A lone phenylalanine, set on a strand beside an arginine, is the most distinctive residue of the site considered here. The site belongs to an HTH merR-type domain-containing protein, and the partner designed for it was a helical minibinder of 77 residues. All structures and binding outcomes were computed, and none was measured.

Target sequence: MTMASSSTAAESEAAGPGAPMMHIGQLAERSDMSLRTIRHYDETGLLRPSGRTEGGFRLYTERDLERLLVIRRMKPLGYTLEEMGEVLTIVDALGATTDPARAAGLRADLLRFADSAKERRARLERNLEWADEYIELLESL

Starting binder sequence: SPAERLRQRLLERFIRIMKEGVGRGDFRSLEEVYAAVDRRVPEEHLEAFYEMVDLHLDELELLFDRYFEAYERRRRQ

The two are predicted to dock like this:
């Protein structure tokens, strides 16, 4: 699986027709996430818009969508906003560095998150088993 | 300004559709209202519509919750 951003310089453009940027409503539709949640991520700094229109309205890039999709995958596993931000920071730093030693350290950090994710997945699997038992109980009454 | 007036008209229409639809039980979230209204907005007004949603998101969320709560109360009676 590659989370690598091949280009870290996908910066916002001024708003215009047919620009690669999208408004918050379009981002919500494409990510299957609520408008409230996306706005919350801006307010907390987890995912800020890459640009704004002349009127100050939020504009997001395809890279912002990709970042939001990482967040969407982490949230059901119980990660905090801080932990999600840490992962995004590591991914950004990994894409920006040309120093092999620093890259190796950043990859080691990501592997620790992968190990954490495996543990969280196992907990969800156990929760599914318990949910099945509860449903079976109710259906037997 | 003309842009502000358009956004205001779009806001008023959004709220009307939301109020009527929630009252009928058509919508269970603000996102469902958004999708329904988005499909009805002419292409030349889409940018203004997206800006209106961004500007008024807090108000729209509050109104949705209010209308949905009223619908739930009525349905239980």

Each step made two replacements in the current lead, meaning the best binder so far, which at first was the starting design.

In the first step, Y50L/D58M was a predicted regression from the current lead. Both replacements lay in binder helix 3, where an aromatic ring and a carboxylate gave way to nonpolar chains. Neither the starting design nor the variant could be placed reliably on the target, so no contact explained the result.

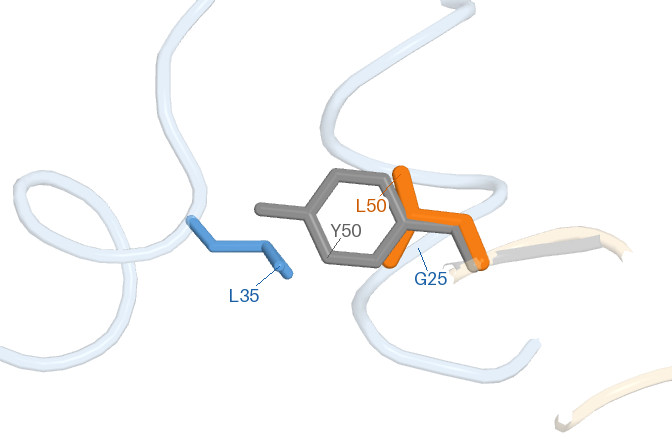
Y50L near target Gly25 and Leu35, with the old binder laid onto the new pose, the old side chain gray, the new one orange and target residues blue. These views use one predicted model apiece and draw its polar contacts as dashes; the text goes by what most predictions agree on, which may be fewer bonds.

Relative to the current lead, E47P/E51Y made the predicted interaction weaker. Helix 3 lost two negative charges, and the binding geometry remained uncertain. Proline lacks a backbone amide hydrogen and may have disturbed the helix, but its effect could not be separated from that of the tyrosine.

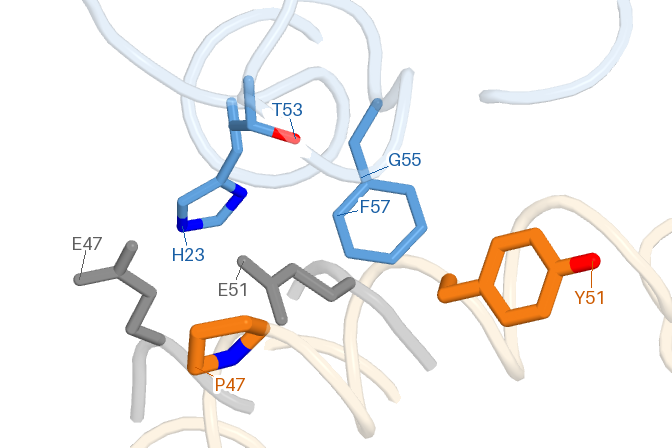
E47P/E51Y with target His23, Thr53, Gly55 and Phe57.

Computationally, the binder carrying Y50K/E61D bound less favorably than the current lead. These replacements put a positive charge in place of a ring and shortened an acidic side chain, both in helix 3. There was again no dependable pose from which to read a cause.

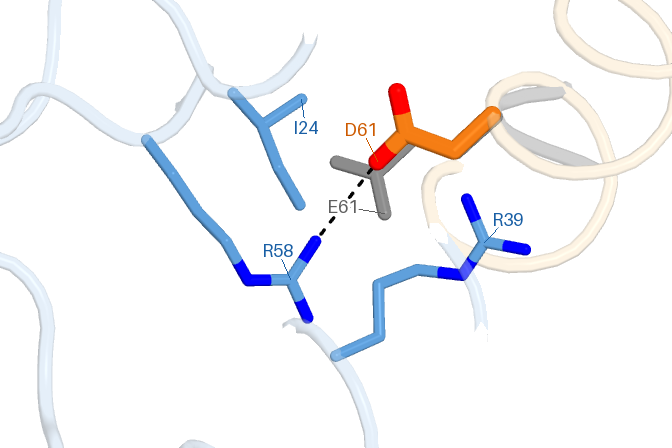
E61D near target Ile24, Arg39 and Arg58, with the old binder laid onto the new pose.

The E47K/E61A variant, built from the same lead, was predicted to be the weaker binder. One charge on helix 3 was reversed and another removed. Although alanine generally suits a helix, the variant found no well-defined position on the target.

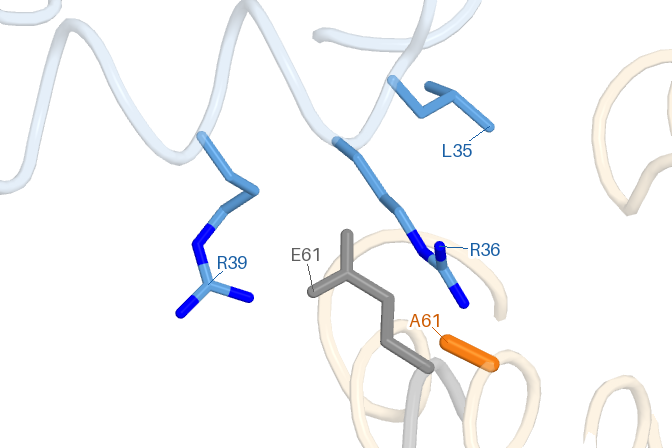
E61A with target Leu35, Arg36 and Arg39.

Versus the current lead, E31T/A35H was expected to bind about equally well. Placing threonine and histidine in binder helix 2 left the pose unresolved, so the tie said little about either position. The starting design remained the lead.

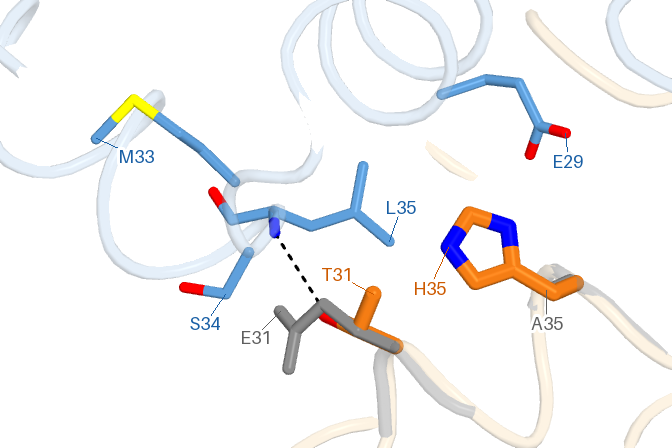
E31T/A35H near target Glu29, Met33, Ser34 and Leu35, with the old binder laid onto the new pose.

Introducing L55Q/E61L greatly increased the predicted affinity, and this variant became the current lead. The binder now adopted a well-defined pose, in which Gln55 of helix 3 lay against target Phe57 and Leu61 against target Arg36. Leucine can pack along the methylene groups of an arginine, while glutamine can cover part of a ring and still present a polar end to water. Either effect may have helped, but the paired change did not show which.

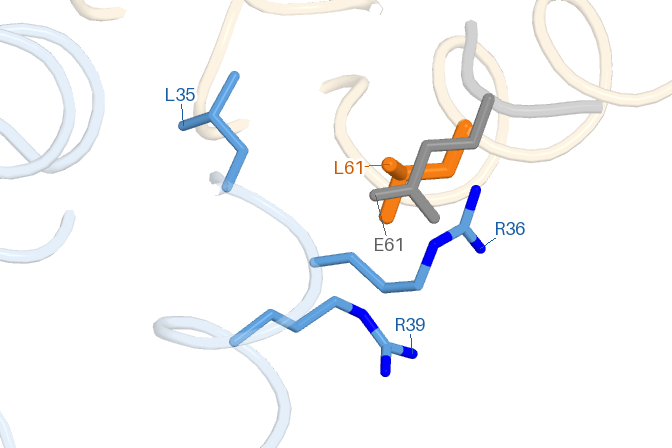
E61L beside target Leu35, Arg36 and Arg39.

The next step, Y50F/D65M, was a large predicted regression from the new lead. Binder Tyr50 had rested against target His23 and Gln26, and binder Asp65 had formed a salt bridge with target Arg36. With the hydroxyl and the carboxylate removed, the pose became uncertain. Loss of the charge pair was a plausible cause, although the hydroxyl may also have mattered.

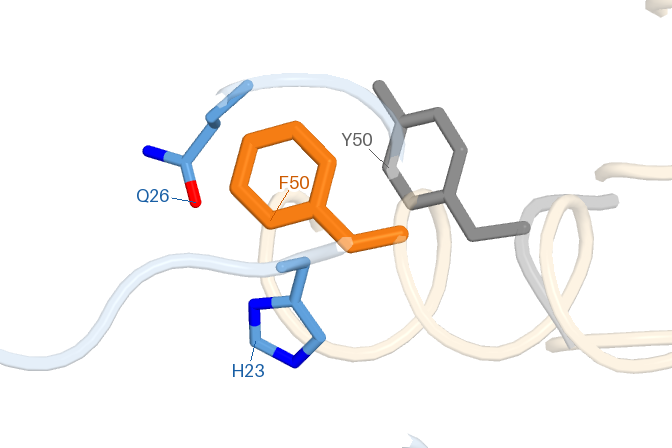
Y50F with target His23 and Gln26.

Relative to the current lead, E31P/D58I made the modelled interaction far weaker. Binder Glu31 had touched target Ser34 and Leu35 and accepted a hydrogen bond from the Leu35 backbone, while binder Asp58 had formed a salt bridge with target Arg39. Neither new side chain could supply those polar interactions, which may explain why the variant had no reliable placement.

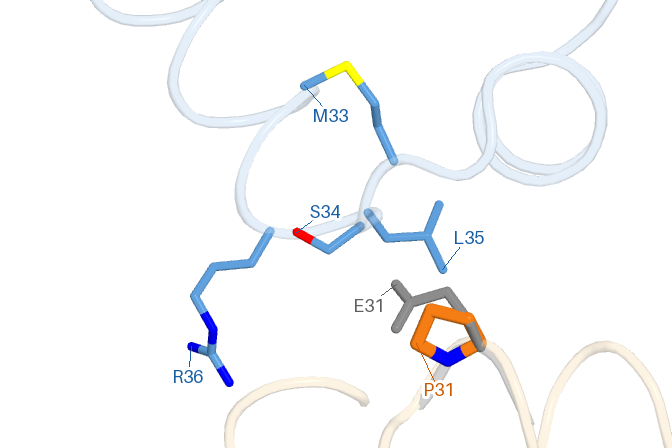
E31P near target Met33, Ser34, Leu35 and Arg36, with the variant laid onto the earlier pose.

Computationally, the binder carrying Y50N/D54K bound much less favorably than the current lead. Binder Asp54 had nestled among target Ile24, Phe57 and Arg58, engaging Arg58 through both a salt bridge and a hydrogen bond to its backbone. Lysine would be expected to repel that arginine, and asparagine offered less surface than binder Tyr50 had presented to target His23 and Gln26. No clear binding mode survived the combination.

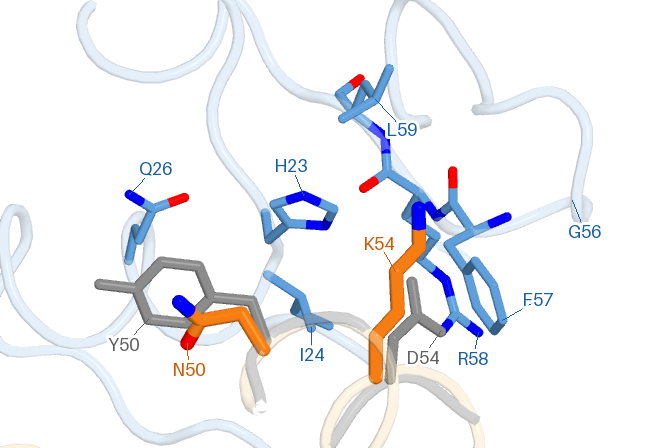
Y50N/D54K near target His23, Ile24, Gln26, Phe57 and Arg58, with the variant laid onto the earlier pose.

The D38K/L61M variant was predicted to be a stronger binder than the current lead, and both replacements were carried forward. In binder helix 2, Asp38 had sat close to the like charge of target Glu29, whereas Lys38 packed against that glutamate and formed a salt bridge with it. Nearby, binder Tyr34 gained hydrogen bonds to target Glu29 and the backbone of target Gly25. Binder Met61 lay against target Arg36, as the leucine had. Turning repulsion into attraction was thus the likelier explanation, though a contribution from methionine could not be excluded.

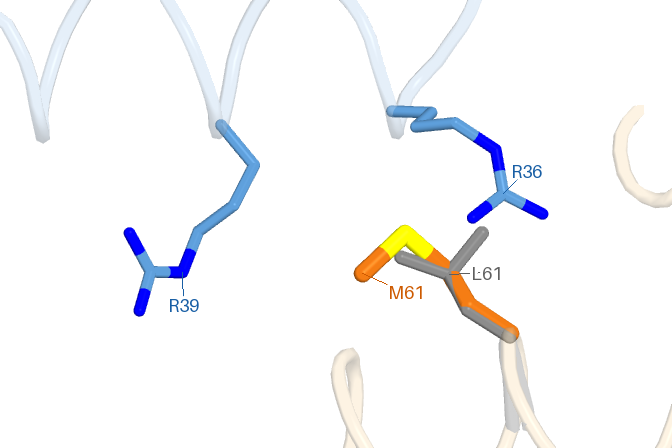
L61M near target Arg36 and Arg39, with the old binder laid onto the new pose.

Versus this lead, E51S/L57E was expected to bind far worse. Binder Glu51 had contacted target Phe57, and binder Leu57 had fitted against target Leu35 and Arg39, but the variant lacked a settled pose. Serine may have been too short to reach the ring, and a carboxylate beside the target's leucine may have been costly to shield from water, even with an arginine nearby.

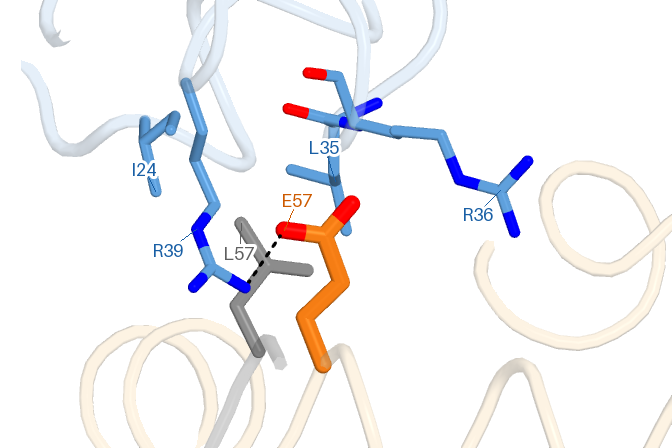
L57E with target Ile24, Leu35, Arg36 and Arg39.

Introducing D54F/Q55L sharply decreased the predicted affinity. Phenylalanine could reproduce neither the salt bridge nor the hydrogen bond between binder Asp54 and target Arg58, and binder Gln55, which had touched target Phe57, reverted to the starting leucine. The pose was no longer well defined. Adding hydrophobic surface near the target's ring apparently did not compensate for the polar groups removed.

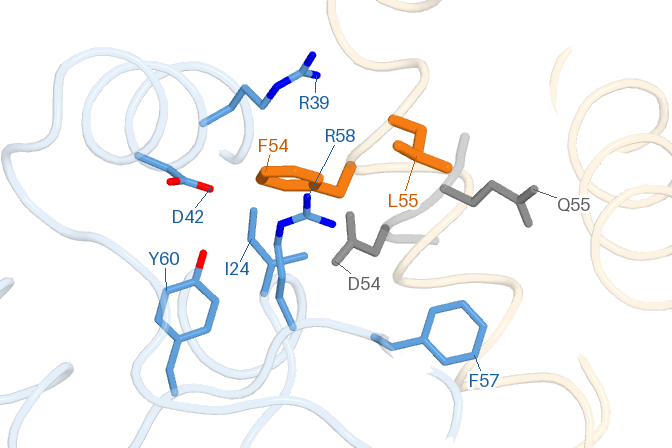
D54F/Q55L with target Ile24, Arg39, Asp42, Phe57, Arg58 and Tyr60.

E31W/E51Y was a large computed regression from the current lead. Binder Trp31 reached target Ala28, Glu29 and Leu35 but lacked the glutamate's hydrogen bond to the Leu35 backbone. Binder Tyr51 kept the contact with target Phe57 and added others with His23 and Thr53. Elsewhere, binder Leu30 parted from target Leu35, and binder Tyr34 and Glu47 lost their hydrogen bonds to target Gly25 and His23, respectively. The larger rings seemed to make their contacts at the expense of the surrounding fit.

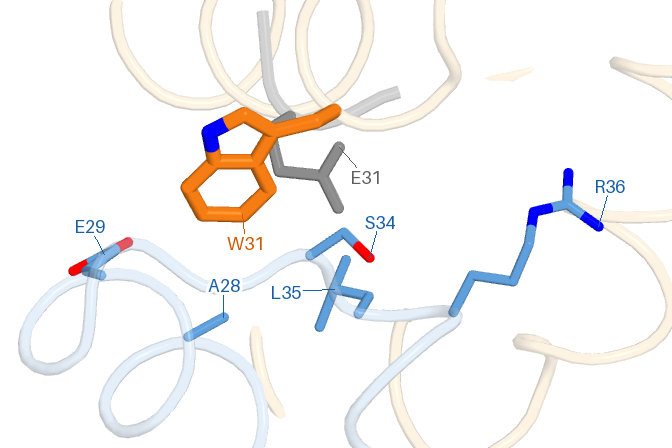
E31W with target Ala28, Glu29, Ser34, Leu35 and Arg36.

Relative to the current lead, Y50Q/L57Q made the predicted interaction much weaker. Glutamine replaced both the ring that had met target His23 and Gln26 and the leucine that had met target Leu35 and Arg39. The variant could not be positioned with confidence, suggesting that a flexible amide was a poor substitute for one or both packing surfaces.

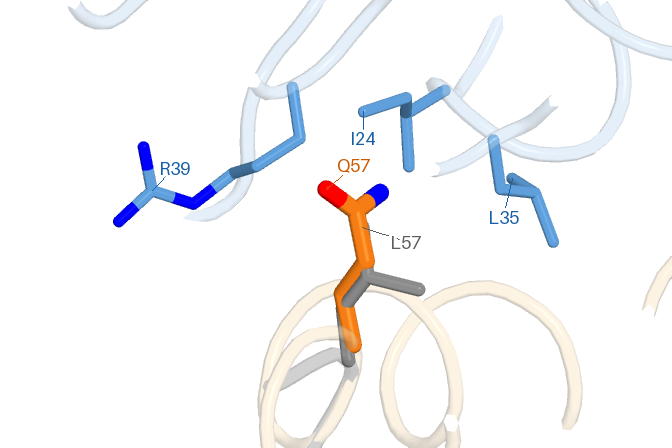
L57Q near target Ile24, Leu35 and Arg39, with the variant laid onto the earlier pose.

Computationally, the binder carrying E43S/E47S bound comparably to the current lead, which was retained. Position 43 of binder helix 3 made no persistent target contact with either side chain. Binder Glu47 had touched and hydrogen-bonded to target His23, and serine gave this up at little apparent cost. A hydrogen bond seen in a model need not contribute much, perhaps because water can satisfy the same groups.

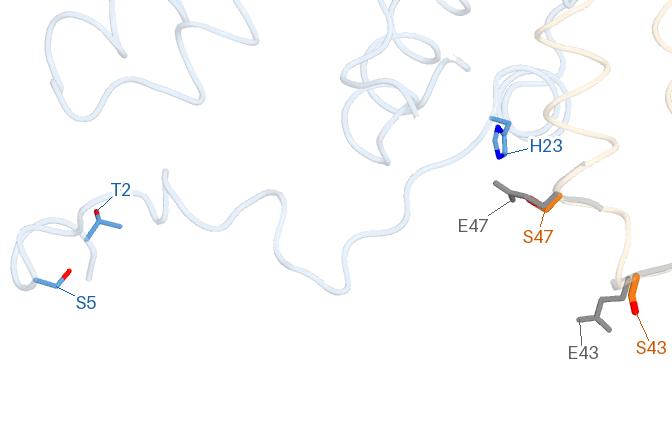
E43S/E47S with target Thr2, Ser5 and His23.

Introducing R7K/Y50W greatly decreased the computed affinity. Arg7 of binder helix 1 had leaned on target Phe57, which the shorter lysine only grazed. Binder Trp50 still met target His23 and Gln26 and extended to Gly25 and Glu29. However, binder Tyr34 lost both its packing and its hydrogen bond with target Gly25, and binder Leu30 lost contact with target Leu35. The indole may have crowded out Tyr34, although the lysine could have shared in the loss.

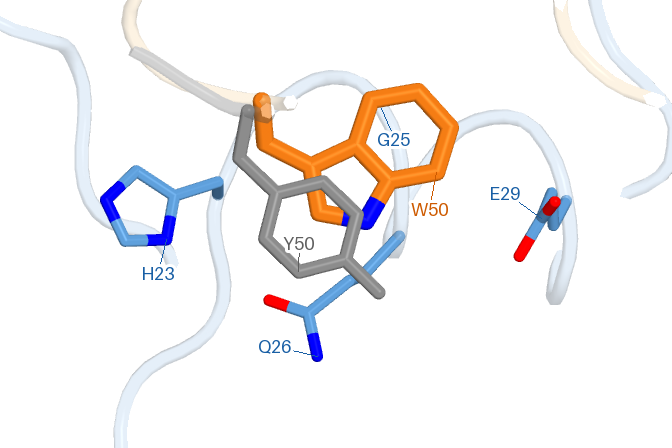
Y50W with target His23, Gly25, Gln26 and Glu29.

The best design overall was therefore the lead established by D38K/L61M. It differed from the starting design by D38K/L55Q/E61M and was predicted to bind far better, through a confidently modelled interface.

Final binder sequence: SPAERLRQRLLERFIRIMKEGVGRGDFRSLEEVYAAVKRRVPEEHLEAFYEMVDQHLDELMLLFDRYFEAYERRRRQ

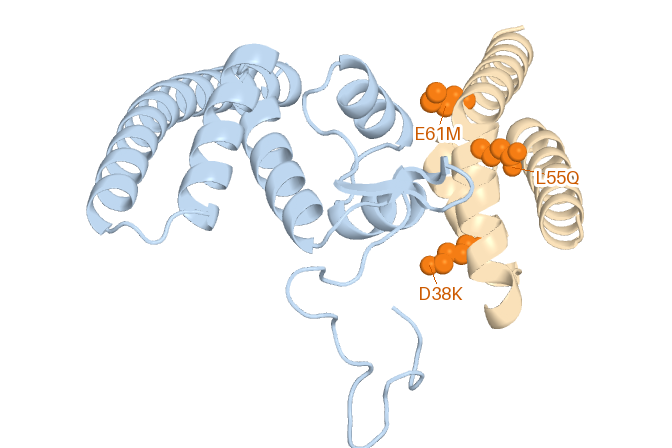
The final complex, with the target pale blue, the binder pale orange and the side chains of D38K/L55Q/E61M as orange spheres.

Taken together, the predictions favored a binder that matched the target's charges locally. On helix 3, the acids Asp54, Asp58 and Asp65 paired with target Arg58, Arg39 and Arg36, respectively. On helix 2, the preferred design had a positive residue, Lys38, opposite target Glu29. That helix also engaged the target backbone through hydrogen-bonding side chains, Glu31 at target Leu35 and Tyr34 at target Gly25.

Around these polar contacts, the predictions favored close packing without added bulk. Binder Leu30 and Leu57 supplied nonpolar surface for target Leu35, methionine or leucine at binder position 61 lay along target Arg36, and binder Tyr50 covered target His23 and Gln26. Every variant that replaced this tyrosine fared worse, though always in company with a second replacement. Target Phe57 was best served by the long polar side chains of binder Arg7, Glu51 and Gln55, while binder positions 43 and 47 tolerated serine.

The models disfavored variants that removed the arginine-facing acids at binder positions 54, 58 and 65, kept an acid at 38, made 57 polar, put proline in the contacting helices, or placed larger rings at 31, 50 or 51. Because the replacements came in pairs, each of these preferences remained an inference about predicted binding.